# Fitting a nanobody to a DUF3887 protein

A lone tryptophan sits on a strand near the end of our target sequence, a DUF3887 domain-containing protein from Alphaproteobacteria. The site we are considering combines that strand with helices bearing both hydrophobic and polar side chains. All structures and binding effects here are computed predictions, and none is measured by experiment.

The target sequence: MENNFGKLGANQIEALQKAQPIVDAILKAQDDGDYDTFCSYFEGALKQNITKDDFHKNQQNIENSMGKVIKTHFVTSLKRAGLVGLVYKCKFSKSDDDFMVTITFNDNSDPLMATGIWIS

The starting nanobody (VHH): EVQLVESGGGLVQPGGSLRLSCAASGFSFDSIYPIGWVRRAPGKGEELVARIFPSSGDTSYADSVKGRFTISADISKNTAYLQMNSLRVEDTAVYYCARLPPGFGLGGDPIDYWGQGTLVTVSS

Modelled complex:
Amino acid sequence: MENNFGKLGANQIEALQKAQPIVDAILKAQDDGDYDTFCSYFEGALKQNITKDDFHKNQQNIENSMGKVIKTHFVTSLKRAGLVGLVYKCKFSKSDDDFMVTITFNDNSDPLMATGIWIS
Amino acid sequence: EVQLVESGGGLVQPGGSLRLSCAASGFSFDSIYPIGWVRRAPGKGEELVARIFPSSGDTSYADSVKGRFTISADISKNTAYLQMNSLRVEDTAVYYCARLPPGFGLGGDPIDYWGQGTLVTVSS
Repeated sequence: MENNFGKLGANQIEALQKAQPIVDAILKAQDDGDYDTFCSYFEGALKQNITKDDFHKNQQNIENSMGKVIKTHFVTSLKRAGLVGLVYKCKFSKSDDDFMVTITFNDNSDPLMATGIWIS
Repeated sequence: EVQLVESGGGLVQPGGSLRLSCAASGFSFDSIYPIGWVRRAPGKGEELVARIFPSSGDTSYADSVKGRFTISADISKNTAYLQMNSLRVEDTAVYYCARLPPGFGLGGDPIDYWGQGTLVTVSS
């Protein structure tokens, strides 16, 4: 049986169902400044590259300039070799701007592990 | 139009020093975007060696350059700097100034805008 999204499922709906709780948890951990919970969702190679100090500096700069996430709206998914990207439109509490948040996942890990998160 | 222009590269002996500059236009350093220095050595991938949030002054460094390199920014001049001390042959690379999105990632990290690069050669 072929899965178009690897272990995330056969289609976008299945991928969202599996990934959405993880996406929500990652964003909440970032908002809360909870380094240990944040890192628990990412592959070990990324953990080695993200120090606690860098995480807190990044979180503090985001919160000071944009605030905390107050709305997320799924926009689309992206397929890449070995990865699935999920793209969200987000609102932050201190800004009227829309921001794009992209979260990428290893499409072959169990449990499902994130490989990156970016705000644009 | 966003532009980043690097300068200050050159040839230097091991143990020497260089200071790179990155003049930005088309956006203000007083923004959400951290500024970074990325290097690319022949036959190797990209390495983010230093990053600064200009408004807060927060910095971070790759382990390979910690204690030897210092990143700084002058918001009034819209310019970032990389002071490179105790240079080694393995620091030889083209150094790019980059405007980065806030975030973290493995491989294929989105780098928002790049400069043209400045060559640093460390050789006896």

Residues are numbered sequentially along each chain, not by an antibody scheme. Every mutation is in the binder, and each candidate is built from and compared with the incumbent, the best design so far.

## The middle of CDR3

What happens if F104Y+G105S puts hydroxyl groups on neighbouring CDR3 residues? The candidate is predicted to bind worse. Neither it nor the starting design can be placed reliably on the target, so contacts offer no explanation.

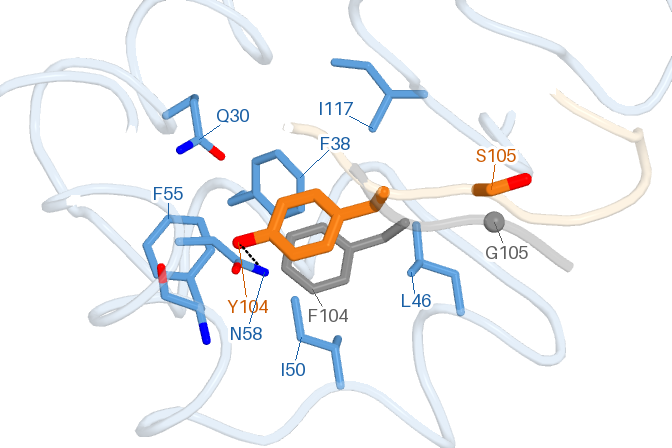
F104Y+G105S near target F38, L46, N58 and I117, with old side chains gray, new ones orange and target residues blue. Only one of the repeated predictions is pictured each time, with dashes for its possible hydrogen bonds; only those that persist from model to model count as bonds in the text.

How does G105S fare alone? It is predicted to be deleterious. Serine allows fewer backbone shapes than glycine, but with the binding mode still uncertain, that is only a possible cause.

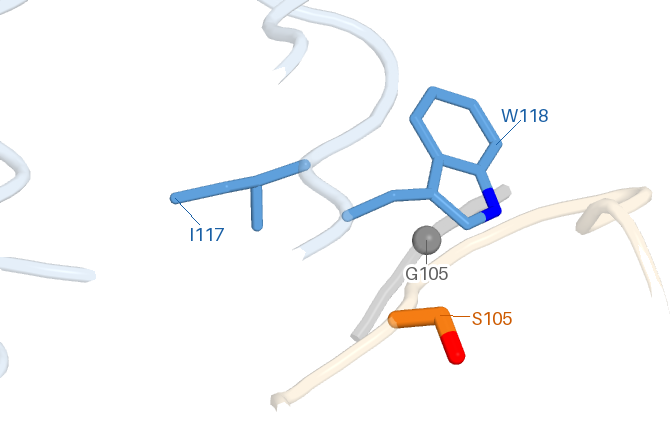
G105S beside target I117 and W118, with the old binder laid onto the new pose.

What about a hydrophobic side chain there, with G105V? Predicted affinity is again lower, with no dependable structure to show why. The starting design remains the incumbent.

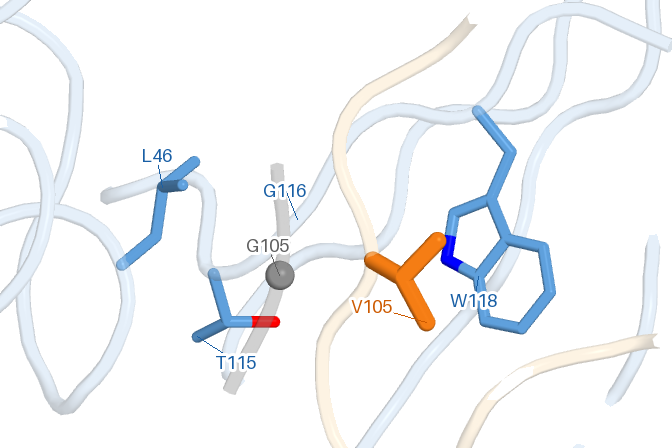
G105V with target L46, T115, G116 and W118.

What does P102L+F104Y do? It brings a predicted gain and becomes the incumbent. A well-defined complex now emerges. Binder L102 rests against target I62, while binder Y104 nestles among target F38, L46 and I50 and hydrogen-bonds to N58. Their backbones also hydrogen-bond to the target strand's backbone, L102 at I119 and Y104 at I117. Proline lacks an amide hydrogen, so replacing it may ease this pairing, but the mutations arrive together and share the credit.

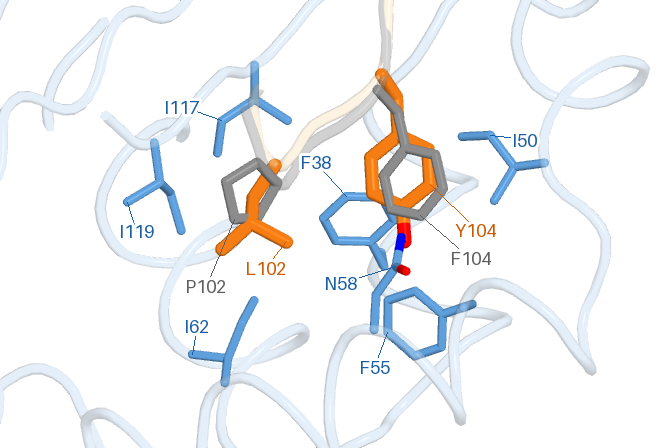
P102L+F104Y among target F38, I50, N58, I62, I117 and I119.

## The target's helices and the strand beside them

What if CDR2 takes a hydroxyl, through F53Y? The result is a large predicted loss. In the incumbent, binder F53 lies against target N58 and N61; with tyrosine, the complex is no longer well defined. Perhaps the ring's tip has no room or partner for a polar group.

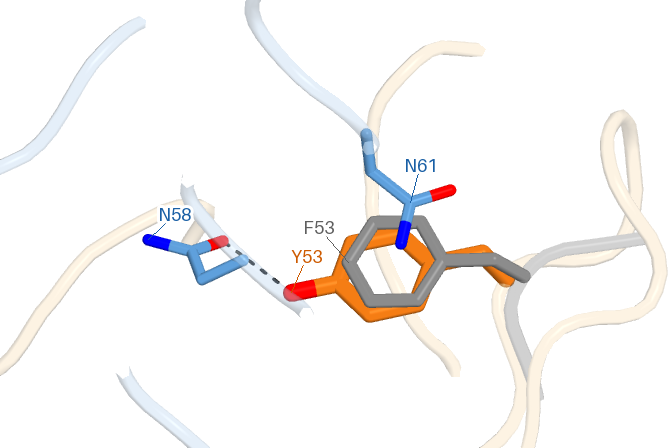
F53Y beside target N58 and N61.

How does CDR3 respond to the flexibility of L102G? This candidate is expected to be a much weaker binder, and its placement becomes uncertain. Glycine can still make backbone hydrogen bonds, so the likely costs are a looser loop and removal of the side chain that covers target I62.

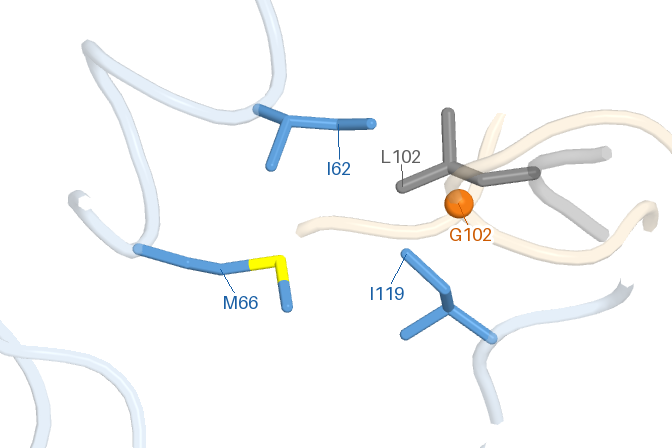
L102G with target I62, M66 and I119.

What does G105S do in the present loop? Predicted affinity is lower. Binder G105 only grazes target L46, T115, G116 and W118, whereas serine settles against W118, the strand's tryptophan. Binder L102 and Y104 also add packing against target I119 and N58, respectively. These added contacts leave the loss unexplained.

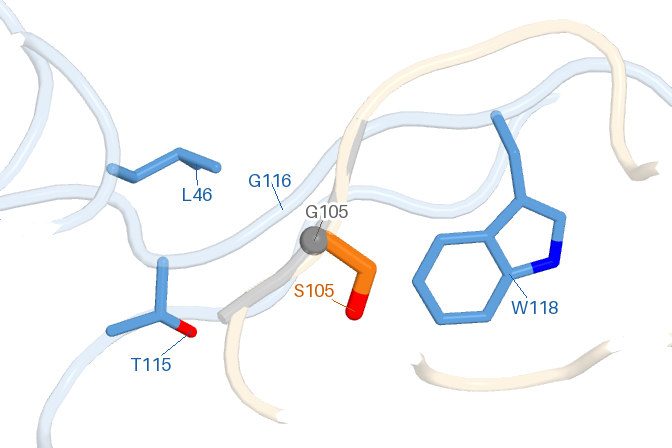
G105S near target L46, T115, G116 and W118.

What follows when Y104N swaps a ring for a small amide? The mutation is predicted to be strongly deleterious, and no reliable binding mode remains. Asparagine can hydrogen-bond, but it probably cannot fill the space tyrosine occupies among target F38, L46 and I50.

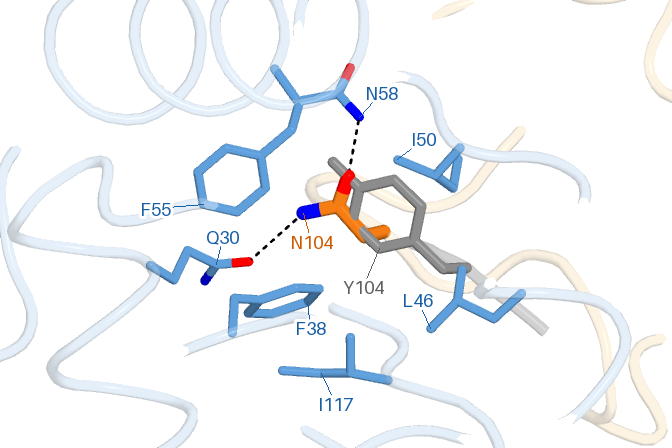
Y104N among target F38, L46, I50 and N58.

And larger side chains in both CDR1 and CDR3, with I32F+Y104W? The pair is predicted to be neutral, so the incumbent stays. Binder F32 keeps isoleucine's contacts with target M66 and F99 and reaches S120. Binder W104 keeps tyrosine's hydrophobic partners and backbone bond, adds target F55, and leans on N58 without hydrogen-bonding to it. Extra packing may offset the missing bond, though the mutations' separate effects are unknown.

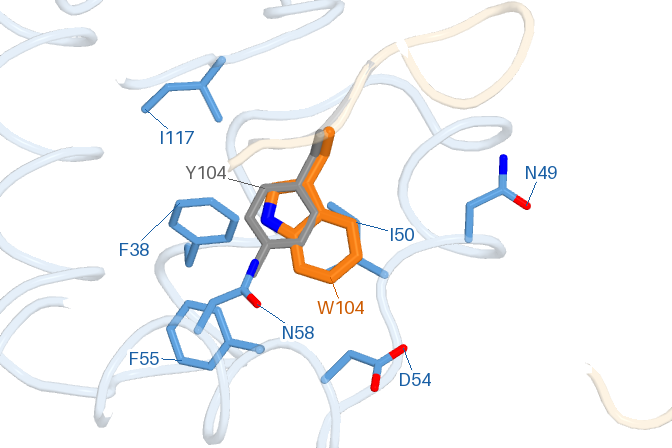
Y104W with target F38, I50, F55, N58 and I117.

What comes of exchanging a CDR3 proline through P101L? This is predicted to be beneficial, and it is carried forward. Proline scarcely reaches target W118, while leucine lies against both W118 and S120. Covering the broad indole ring with a hydrophobic side chain plausibly outweighs the backbone hydrogen bond lost between binder L106 and target T115.

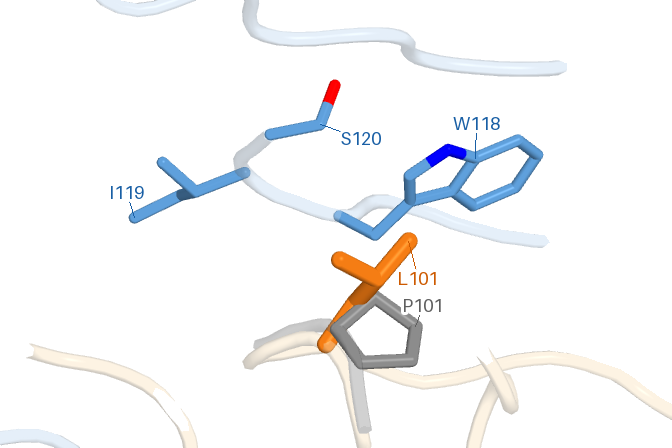
P101L beside target W118, I119 and S120.

How does more bulk next door fare, with L102W? The candidate is predicted to bind far worse and cannot be positioned with confidence. Leucine fits against target I62 while its backbone pairs with I119, and tryptophan may be too large to allow both.

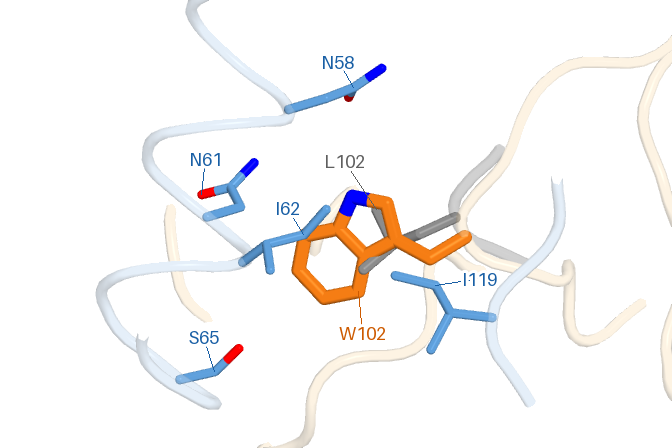
L102W near target N58, N61, I62, S65 and I119.

What if F53E+Y104E replaces aromatic rings with acids? Predicted affinity is far lower, and the binding mode is unresolved. In this incumbent, binder F53 meets target N58 and N61, and binder Y104 meets target F38, I50 and F55. Burying a charge among the latter should be costly, although either mutation could be responsible.

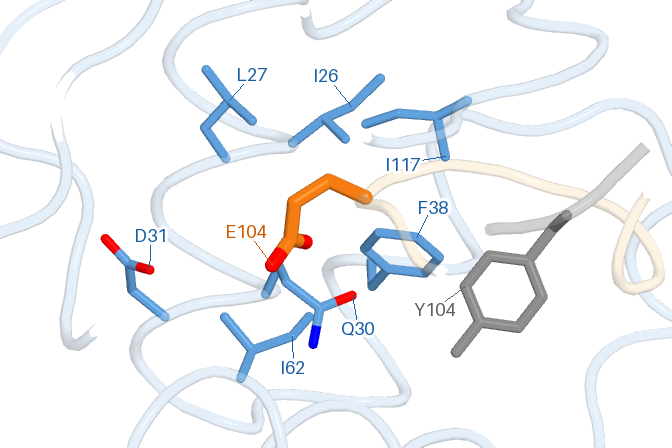
Y104E laid onto the earlier design's pose, with target Q30, F38, I62 and I117.

Where does S56D+Y104F lead? It leads to a large predicted loss, with no trustworthy structure. The incumbent hydrogen-bonds through binder S56 to target N61 and through binder Y104 to target N58. This candidate removes both hydroxyls and adds a charge to CDR2, which may upset that polar network.

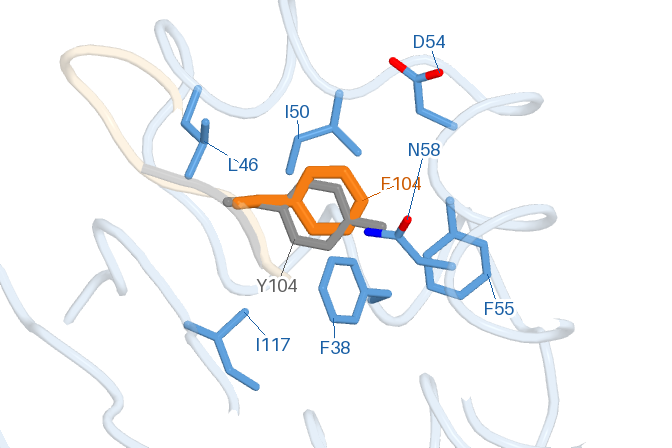
Y104F, from S56D+Y104F, with target F38, I50, F55 and N58.

What, then, does Y104F do by itself? It is expected to give a weaker binder. Phenylalanine retains target F38, I50, F55 and the backbone bond to I117, and adds D54, while binder L106 regains its bond to target T115. The hydrogen bond to target N58 is gone, which probably explains the cost. The loss is smaller than the preceding pair's, suggesting that S56D does harm there too.

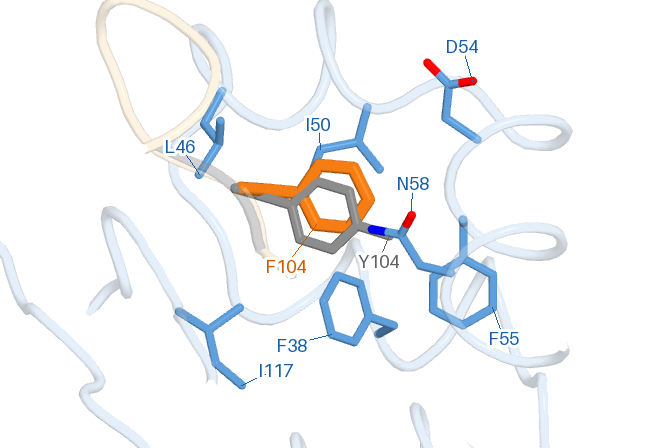
Y104F alone, with target F38, I50, D54, F55 and N58.

How does F53Y+L102P, which restores a starting proline, compare? It is predicted to be strongly deleterious, leaving the complex ill-defined. Proline should interfere with backbone pairing at target I119, but F53Y alone already gives a large predicted loss, so we cannot assign proline's share.

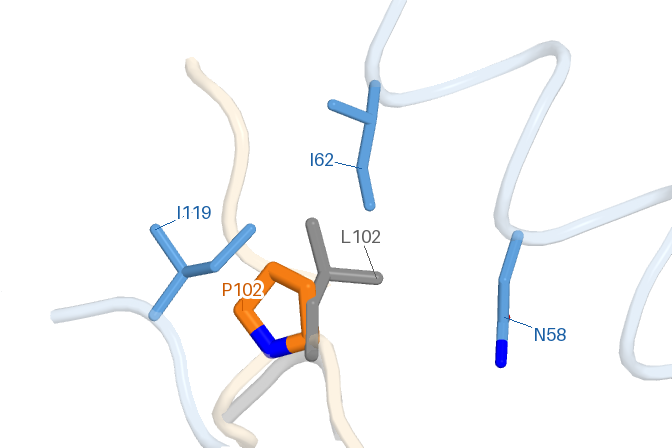
L102P beside target N58, I62 and I119.

## The far end of CDR3, and CDR1

What happens when G105S+G107E gives side chains to a pair of loop glycines? The candidate is predicted to bind better and becomes the incumbent. Binder G107 has no consistent partner, whereas E107 forms a salt bridge with target R80. Binder S105 trades glycine's glancing contacts for packing on target W118. Nearby, binder Y104 regains target L46, and binder L106 gains target E43 and the backbone bond to T115. Since G105S alone is a predicted loss in earlier backgrounds, the charge pair is a plausible cause, but G107E is never tested alone.

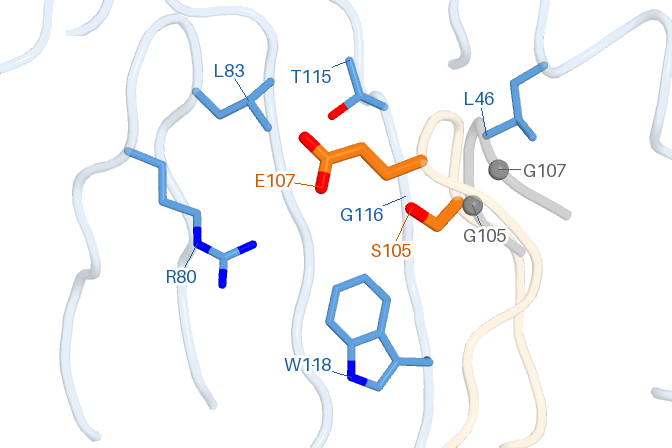
G105S+G107E with target L46, R80, T115 and W118.

What is the effect of I32S+L106M? It is a predicted loss, and the incumbent stands. Binder S32 still touches target M66 but gives up F99. Binder M106 keeps target E43, L46 and T115, including the backbone bond, but gives up A45. Although binder L102 adds packing on target I119, thinner hydrophobic coverage at either mutated position could account for the result.

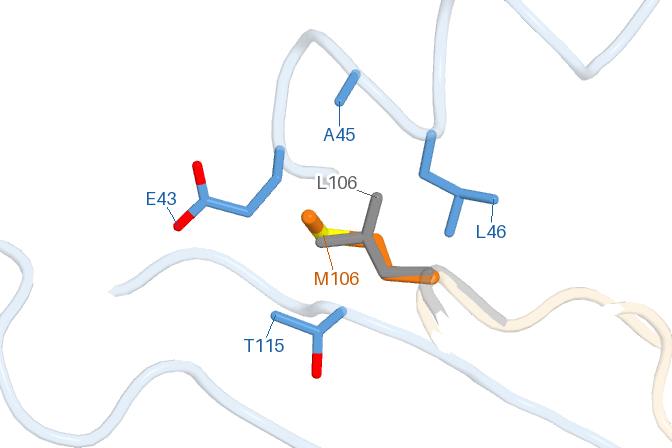
L106M with target E43, A45, L46 and T115.

## The whole interface

The best design carries P101L+P102L+F104Y+G105S+G107E. It is predicted to bind far better than the start, and its interface is modelled with confidence.

Its sequence: EVQLVESGGGLVQPGGSLRLSCAASGFSFDSIYPIGWVRRAPGKGEELVARIFPSSGDTSYADSVKGRFTISADISKNTAYLQMNSLRVEDTAVYYCARLLLGYSLEGDPIDYWGQGTLVTVSS

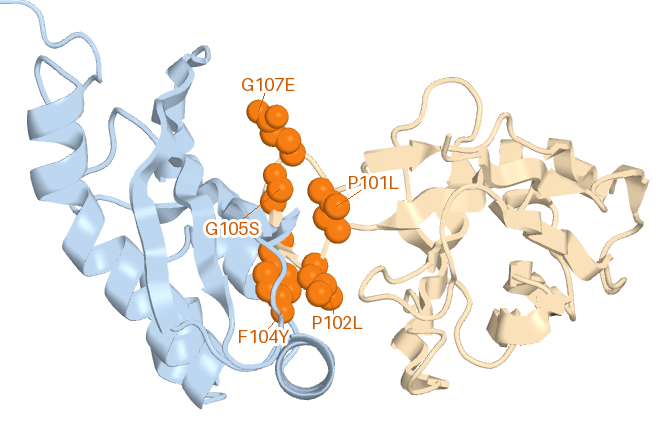
The final complex, with the target pale blue, the binder pale orange and side chains that differ from the start as orange spheres.

So what does this target want? The predictions favor a CDR3 that pairs with the target strand, with the backbones of binder positions 102, 104 and 106 bonding to target I119, I117 and T115. They favor leucine at binder 101 against target W118, and at binder 102 against target I62. Binder 104 calls for an aromatic ring among target F38, L46 and I50. Tyrosine also bonds to target N58, and tryptophan appears tolerated alongside I32F.

Around this core, the favored design keeps hydrophobic I32 and L106, and offers E107 to target R80, accompanied by S105. Its CDR2 holds F53 against target N58 and N61, while binder R51, S56, D58, T59 and S60 make polar contacts along target D54, K57, N58 and N61.

The predictions argue against glycine or tryptophan at binder 102, asparagine or phenylalanine at 104, tyrosine at 53, and serine or valine alone at 105. Acids at binder 53, 56 and 104 also look unfavorable, though they appear only in paired mutations. Added contacts do not by themselves ensure higher predicted affinity, so match each side chain's size and polarity to the surface it faces.